# Antibody Fv designs against a HicB family antitoxin

The target was a type II toxin-antitoxin system HicB family antitoxin from Bacillota, possibly a single domain of it: MYKDVYIFPAIFDYADDGISIEFPDLPGCLSCASTDEEALYMAQDVLKGFLVCMEKENEEIPKPTPLKDIKEEENQRAVLIEVCVASLREKNKNKFVKKTLSIPYYLNVEAERAGINFSQALQVALKEKLNIN

The starting antibody Fv was: VH: QVQLVESGGGLVQPGRSLRLSCAASGFTISPFAMHWVRQVPGKGLEWVSGILFFGSHTVYADFVKGRFTIARDNAKNSLFLQMNSLRAEDTALYYCAKNGGFGEKSPRGMVVWGQGTTVTVSS VL: AIQMTQSPSSLSASVGDRVTITCRTSQTIRNKLNWYQQKPGKAPKLLIYDASNLQSGVPSRFSGSGYGTDFTLTISSLQPEDFATYFCQQTYRFRIAFGQGTKVEIK

Predicted complex (target, then binder):
């Protein structure tokens, strides 16, 4: 049974030229980065893609190794990575939900005058804040 | 049958450009890490460039120095190498290669190779 | 960039011989080293992954060992089909590197 949310340990392997990212429980789920901030983003991105693809292929997703059981070698750090894959499934791509929001009056007047699509603008802003393309 | 077929090689003058293609059949390329590897006849293998799993990153050998761009087109199930500012030392047989994937124990290994396409850079 | 040095560059051997090829790296790559076999006119074929693991379909006479910077490929009893060029490959960094190759020839 496939879940909406997964947590897997990653290993960040630090070297002179950057950070290598791997998931011990998911052979082939690999990425790289230059900074810790980028490493967290890339680890989440590759994990989401890998799990969605495993689900598509009806592959069994393994049980995550507990963080305490991950062995760190020199220049390695184990990091828990949480991802939600529900939004990436094909069946959910075209679902829309309604949200009722409040915005400052002056922004509403200016946005309406400019012909801004509020739903579209919100989607762009959310994708940027979530680092979703 | 899983297969990679390279094309787009040929004779080209120094400073010019060439675009290599690698068409995949028998599998979908989008989840896999893929690479270009070149070889001068009678010489060793030289890795040129790679695109990581799901297209997350592109990486290049130091000698590329911004001249080559790896890309893929999932709709065409194809990998590309755009080669600009070609030099005589870029003359080689260019292979396309695929890493292992889900359920394979060798995900860092290049498990499928094409037969290569020859690039000759000469005046 | 991680430099890869294979030894020897070439060797001559007879069918039945034990053959040993080494690969040294300029910095630790842990166990992230692969071995490939290439015959003339053909693409390389993966033999050993992660230093010591046999790829599916590869005969058990092939074995690999090593960790860190020193790695070995061994063919326990050379067969006629094993005359080829062998390459090591590091996959510790995403900028891949191959060794220069070792040609195994008939004595």
């Amino acid at each position: 049974m496939y879940k909406d949310v997964y947590i897997f340990p990653a290993i960040f392997d630090y070297a002179d030229d950057g950070i290598s990212i791997e998931f011990p429980d998911l052979p082939g789920c690999l990425s790289c980065a230059s900074t810790d901030e980028e490493a967290l983003y890339m680890a989440q991105d590759v994990l989401k893609g890998f799990l969605v693809c495993m689900e598509k292929e009806n592959e069994e997703i393994p049980k995550p190794t507990p963080l305490k059981d991950i062995k760190e070698e020199e220049n390695q750090r184990a990091v828990l990575i949480e991802v939600c894959v529900a939004s990436l499934r094909e069946k959910n791509k075209n679902k829309f939900v309604k949200k009722t929001l409040s915005i400052p009056y002056y922004l509403n007047v200016e946005a309406e005058r400019a012909g801004i699509n509020f739903s579209q603008a919100l989607q762009v802003a959310l994708k940027e804040k979530l680092n979703i393309n | 049958q899983v297969q990679l077929v390279e094309s787009g090689g040929g004779l080209v003058q120094p400073g010019r450009s060439l675009r290599l293609s690698c068409a995949a059949s028998g599998f979908t390329i989008s989840p896999f890490a893929m690479h270009w590897v070149r070889q001068v006849p009678g010489k060793g293998l030289e890795w040129v460039s790679g695109i990581l799993f799901f297209g997350s990153h592109t990486v290049y050998a130091d000698f590329v120095k911004g001249r080559f761009t790896i890309a893929r087109d999932n709709a065409k199930n194809s990998l590309f190498l755009q080669m600009n500012s070609l030099r005589a030392e870029d003359t080689a047989l260019y292979y396309c290669a695929k890493n292992g994937g889900f359920g394979e124990k060798s995900p860092r290994g290049m498990v499928v190779w094409g037969q290569g396409t020859t690039v000759t850079v000469s005046s | 960039a991680i430099q890869m040095t294979q030894s020897p560059s070439s060797l001559s051997a007879s069918v039945g011989d034990r053959v040993t090829i080494t690969c040294r790296t300029s910095q630790t790559i842990r166990n992230k080293l692969n071995w490939y076999q290439q015959k003339p006119g053909k693409a390389p074929k993966l033999l050993i992954y992660d230093a010591s693991n046999l790829q599916s379909g590869v005969p058990s006479r092939f074995s690999g060992s090593g960790y860190g910077t020193d790695f070995t490929l061994t063919i326990s009893s050379l067969q006629p089909e094993d005359f080829a060029t062998y390459f090591c490959q590091q996959t510790y960094r995403f900028r891949i590197a191959f060794g220069q190759g070792t040609k195994v020839e008939i004595k």

The site covered a helical face from Glu38 to Glu57, strands bearing Asp13, Ser20, Glu22, Leu30 and Cys32, and nearby loops containing Asp17, Pro27 and Glu73. Antibody residues are marked VH or VL and numbered sequentially along each chain; unmarked residues belong to the target. All structures were predicted, and each effect reflects a computed score for the interface rather than a measurement.

## CDR-L3 and the heavy-chain aromatics

VL p.Tyr92Leu + p.Arg93Lys underperformed the starting design in silico. VL Tyr92 had rested against Asp13 and hydrogen-bonded to it, whereas leucine only grazed Asp13 and Ser20. VL Lys93 kept the arginine's Ala15 contact and Asp17 salt bridge but lost its hydrogen bond to Ser20. Reduced hydrogen bonding on this polar patch may explain the decline.

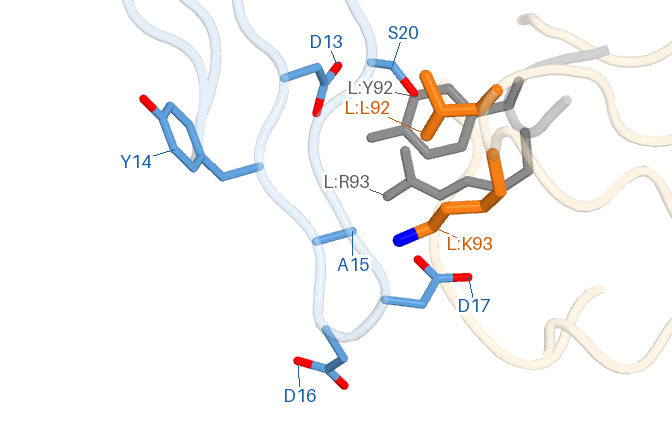
VL p.Tyr92Leu + p.Arg93Lys near Asp13, Asp17 and Ser20, with old side chains in gray, new ones in orange and target residues in blue. These views use one predicted model apiece and draw its polar contacts as dashes; the discussion ignores those that don't recur across predictions.

VH p.Phe54Asp + p.Glu104Asp was predicted to bind worse than the start. VH Phe54 had lain against Gly49, Phe50 and Cys53, while VH Glu104 had only brushed Pro27. Neither aspartate made steady contact. Despite new hydrogen bonds from VH Thr28 and VH Ser30 to Glu57, exchanging a ring for a charge beside a nonpolar surface was probably costly.

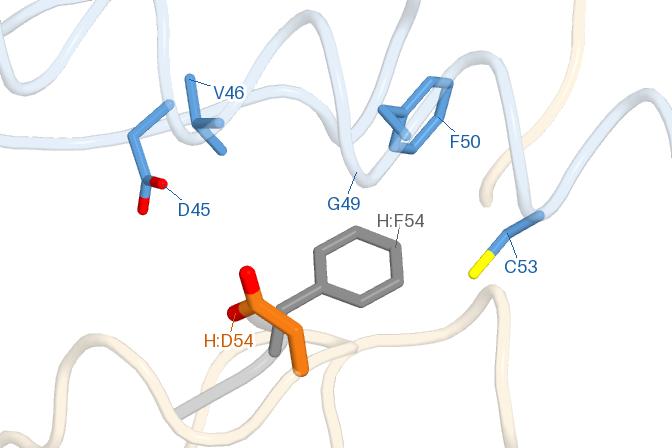
VH p.Phe54Asp with Gly49, Phe50 and Cys53.

VH p.Phe53Arg + VL p.Tyr92Ser was inferior to the start by the score. The phenylalanine's packing against Gly28 and Leu30 gave way to glancing arginine contacts with Val46 and Phe50, nonpolar partners for a charged group. VL Ser92 lost Asp13, and VL Arg30 lost its bonds to Glu73 and the Glu74 backbone. Either substitution could have been responsible.

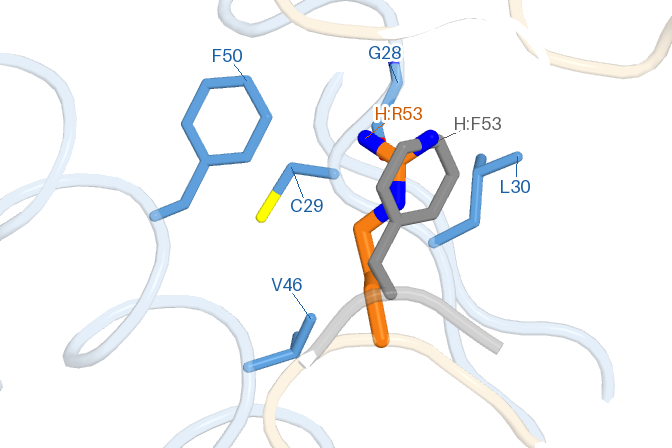
VH p.Phe53Arg with Gly28, Leu30, Val46 and Phe50.

With VH p.Phe54Tyr + p.Phe102Ser, the model rated binding less likely than at the start. VH Tyr54 retained Phe50 and Cys53 but not Gly49. VH Phe102 had covered Phe50, Cys53 and Met54, whereas serine made no lasting contact. Uncovering this hydrophobic patch seemed the likelier cause.

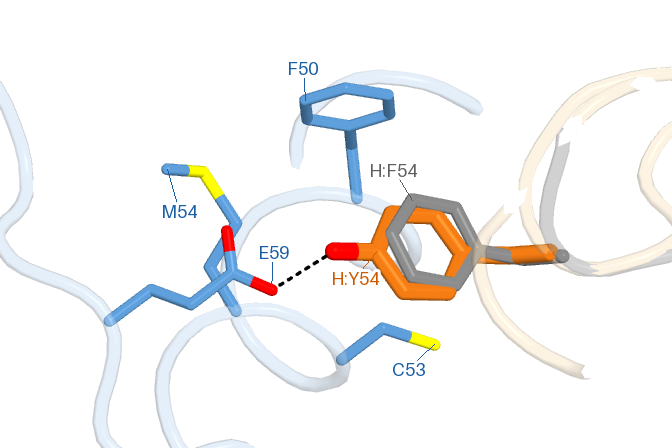
VH p.Phe54Tyr near Phe50, Cys53 and Met54, with the old binder superimposed on the new pose.

## CDR-H3 and CDR-L1

VH p.Arg108Trp + VL p.Arg30Asn was predicted to bind far worse than the start. Tryptophan preserved the Leu30 contact of VH Arg108 but not its salt bridge to Glu22. VL Arg30 had formed salt bridges with Asp13 and Glu73 and a hydrogen bond to the Glu74 backbone; asparagine merely skimmed Glu73 and Gln76. Removing both positive charges from an acidic surface plausibly caused the large drop, though their shares were unresolved.

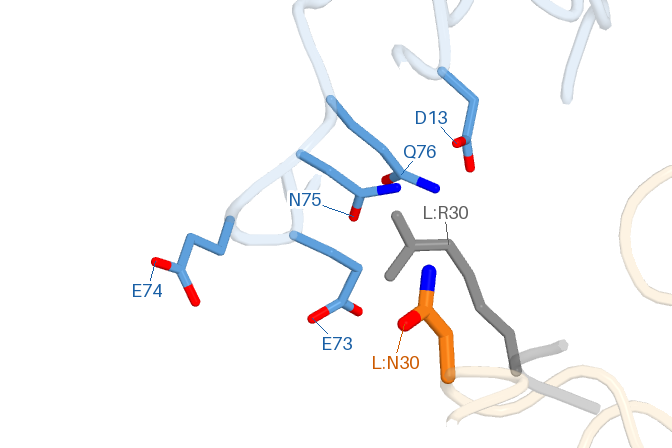
VL p.Arg30Asn with Asp13, Glu73, Glu74 and Gln76.

VH p.Phe102Leu + p.Arg108Ser also underperformed the start in silico. VH Leu102 held Phe50 but lost Cys53 and Met54, and VH Ser108 reached neither Glu22 nor Leu30. Thinner hydrophobic cover and the missing salt bridge may both have contributed.

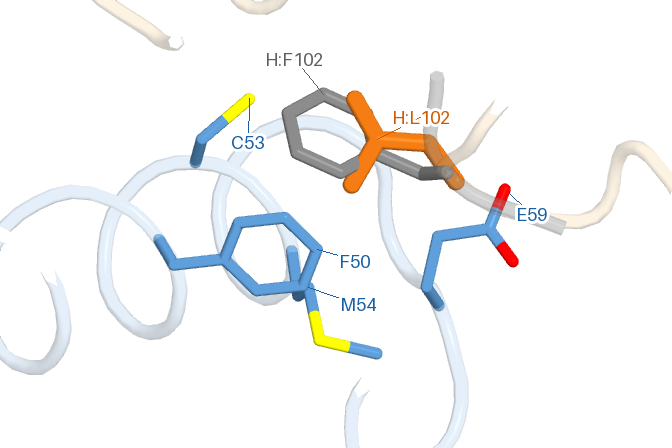
VH p.Phe102Leu with Phe50, Cys53 and Met54.

## CDR-H2 between strand and helix

VH p.Phe53Gly + p.His57Lys outperformed the start in silico and became the best design so far. VH Lys57 kept the histidine's contacts with Cys32 and Met42 and added a salt bridge to Glu38, as suits a long aliphatic chain with a charged tip. VH Gly53 gave up the ring's packing against Gly28 and Leu30, while VL Phe94 gained Gly18. The salt bridge was a plausible source of the gain, although glycine may also have let the loop settle. Both substitutions were carried forward.

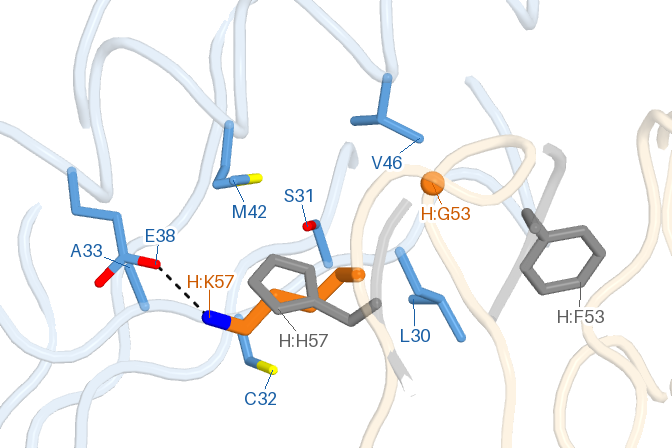
VH p.Phe53Gly + p.His57Lys with Leu30, Cys32, Glu38, Met42 and Val46.

By the score, VH p.Gly53His + p.Lys57Leu was inferior to the best design so far. VH His53 added packing against Val46, and VH Leu57 retained Cys32 and Met42 but could not pair with Glu38. VL Phe94 also slipped off Asp17 and Gly18. The result fitted a benefit from the lysine's charge, the glycine's small size or both.

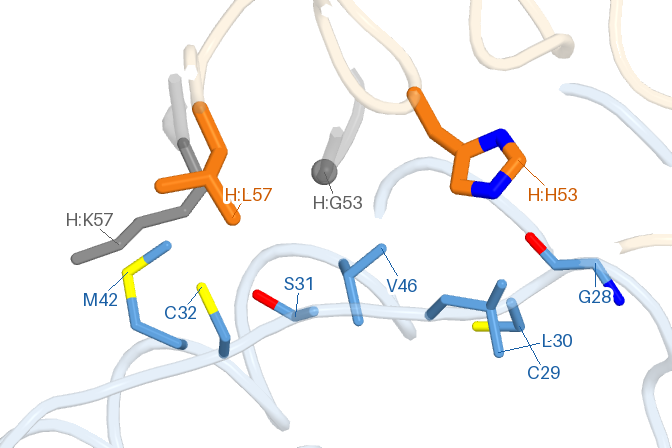
VH p.Gly53His + p.Lys57Leu with Leu30, Cys32, Met42 and Val46.

## The CDR3 loops and CDR1 edges

VH p.Pro107Ala + VL p.Phe94Leu was predicted to bind about as well as the best design so far, and was not retained. Alanine met Pro27 as proline had. VL Leu94 lost the ring's contacts with Gly18 and Ile19 but kept Asp17, Ser20 and Cys32, adding a backbone hydrogen bond to Asp17. Smaller nonpolar residues apparently sufficed.

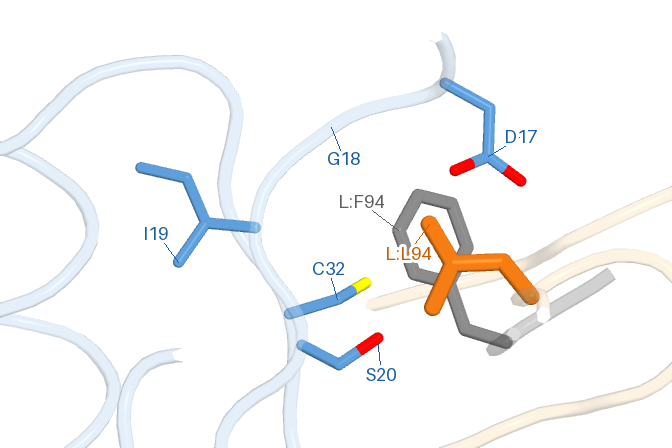
VL p.Phe94Leu with Asp17, Gly18, Ile19, Ser20 and Cys32.

VL p.Phe94Met + p.Arg95Pro left the score essentially unchanged and was likewise set aside. VL Met94 retained only Cys32, and proline lost the faint contact of VL Arg95 with Asp17. Gains elsewhere, including VH Pro31 against Phe50, may have compensated.

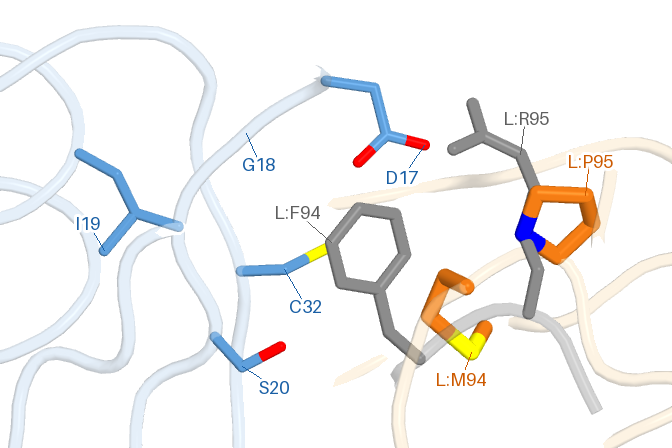
VL p.Phe94Met + p.Arg95Pro with Asp17, Ser20 and Cys32.

VH p.Phe102Ile + VL p.Arg95Leu performed on a par with the best design so far in silico, without replacing it. VH Ile102 covered Phe50, Cys53 and Met54, as phenylalanine had, and also reached Glu59. VL Leu95 settled against Asp17. Hydrophobic coverage thus seemed to matter more than aromaticity at VH 102.

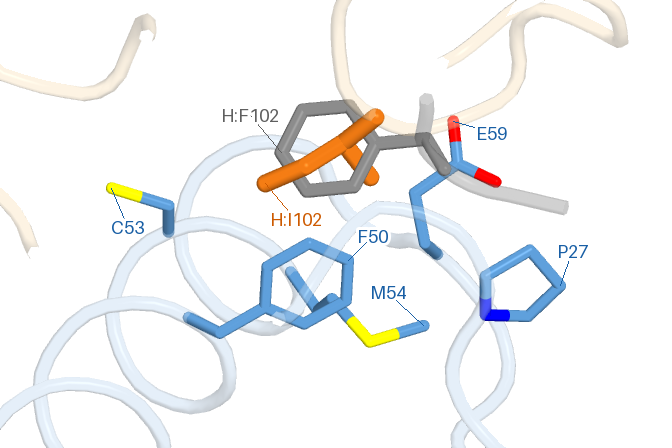
VH p.Phe102Ile with Phe50, Cys53, Met54 and Glu59.

VH p.Ser30Tyr + VL p.Arg30Glu was about equally likely to bind, by the model, and was not kept. The tyrosine packed against Cys53, which serine had only grazed. VL Glu30 lost the Asp13 salt bridge and placed a like charge near Glu73, but hydrogen-bonded to Gln76. An Asp17 salt bridge passed from VL Arg93 to VL Arg95. Tolerance of this charge reversal suggested that VH Arg108 had mattered more in the earlier large drop, unless the tyrosine masked a loss here.

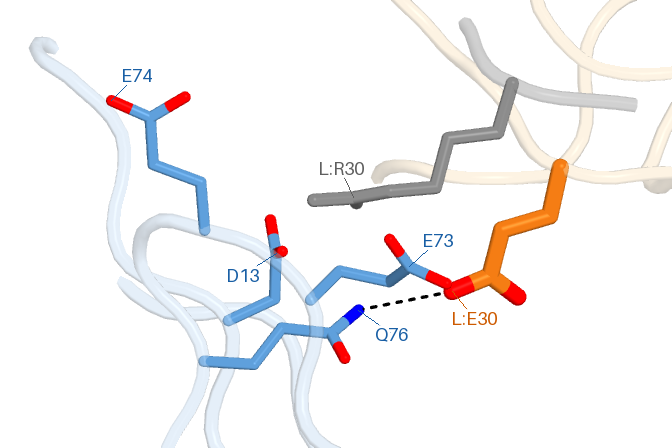
VL p.Arg30Glu with Asp13, Glu73 and Gln76.

VH p.Pro107Val + p.Arg108His was predicted to bind worse than the best design so far. Valine kept Pro27 and added Gly28. Histidine still touched Leu30, but a hydrogen bond replaced the salt bridge to Glu22. Every design lacking VH Arg108 had fared worse, which pointed to its charge and reach, although none changed it alone.

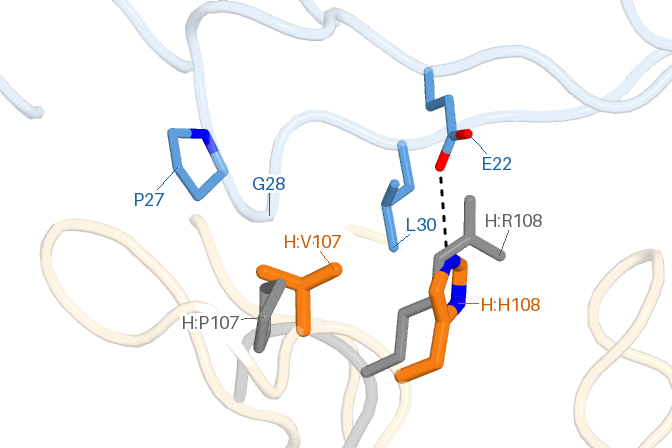
VH p.Pro107Val + p.Arg108His with Glu22, Pro27, Gly28 and Leu30.

## CDR-H2 beside Ser31 and Asp45

VH p.Leu52Phe + p.Gly55Asn was superior by the score and replaced the best design so far. VH Leu52 had contacted only Ser31, whereas the broader ring spanned Leu30, Ser31 and Cys32. VH Gly55 had made no steady contact; asparagine lay against Asp45 and formed side-chain and backbone hydrogen bonds with it. VH Pro31 and VH Phe32 also gained Phe50. Together these gains apparently outweighed the loss of hydrogen bonds from VL Tyr92 to Asp13 and from VL Arg93 to Ser20.

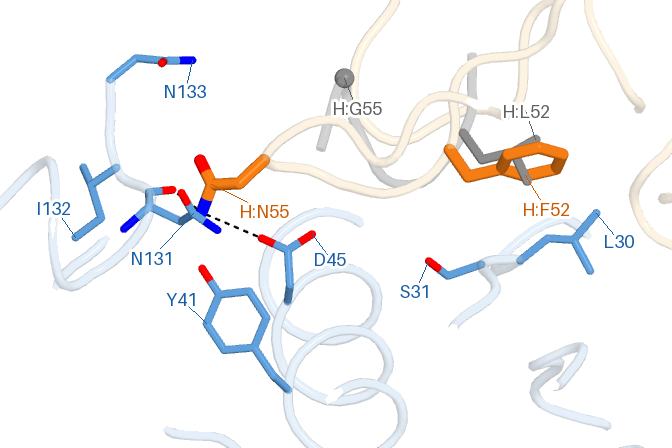
VH p.Leu52Phe + p.Gly55Asn with Leu30, Ser31, Tyr41 and Asp45.

## The interface as a whole

The best design overall carried VH p.Leu52Phe + p.Phe53Gly + p.Gly55Asn + p.His57Lys, all in CDR-H2. It had a confidently modelled interface and was predicted to bind far better than the start.

Its sequence was: VH: QVQLVESGGGLVQPGRSLRLSCAASGFTISPFAMHWVRQVPGKGLEWVSGIFGFNSKTVYADFVKGRFTIARDNAKNSLFLQMNSLRAEDTALYYCAKNGGFGEKSPRGMVVWGQGTTVTVSS VL: AIQMTQSPSSLSASVGDRVTITCRTSQTIRNKLNWYQQKPGKAPKLLIYDASNLQSGVPSRFSGSGYGTDFTLTISSLQPEDFATYFCQQTYRFRIAFGQGTKVEIK

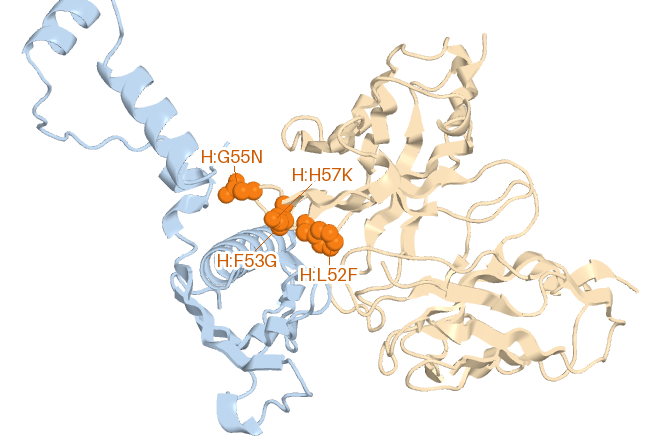
The final complex, with the target in pale blue, the binder in pale orange and side chains differing from the start as orange spheres.

The predictions favored hydrophobic cover of the helix around Gly49, Phe50, Cys53 and Met54, with phenylalanine at VH 54 and phenylalanine or isoleucine at VH 102. They also favored long, positive side chains facing the acidic residues: VH Arg108 at Glu22, VH Lys57 at Glu38 and, less certainly, VL Arg93 at Asp13 and Asp17. In CDR-H2, the preferred combination placed a ring at VH 52 over Leu30 to Cys32, glycine at VH 53 and a hydrogen-bonding amide at VH 55 beside Asp45. VH 107 and VL 30, 94 and 95 appeared more permissive.

Because substitutions came in pairs, these assignments remained inferences. On that basis, the changes to avoid were small polar or acidic residues over the hydrophobic helix, loss of the positive charge at VH 108 or VH 57, and shortening VL Tyr92 beside Asp13.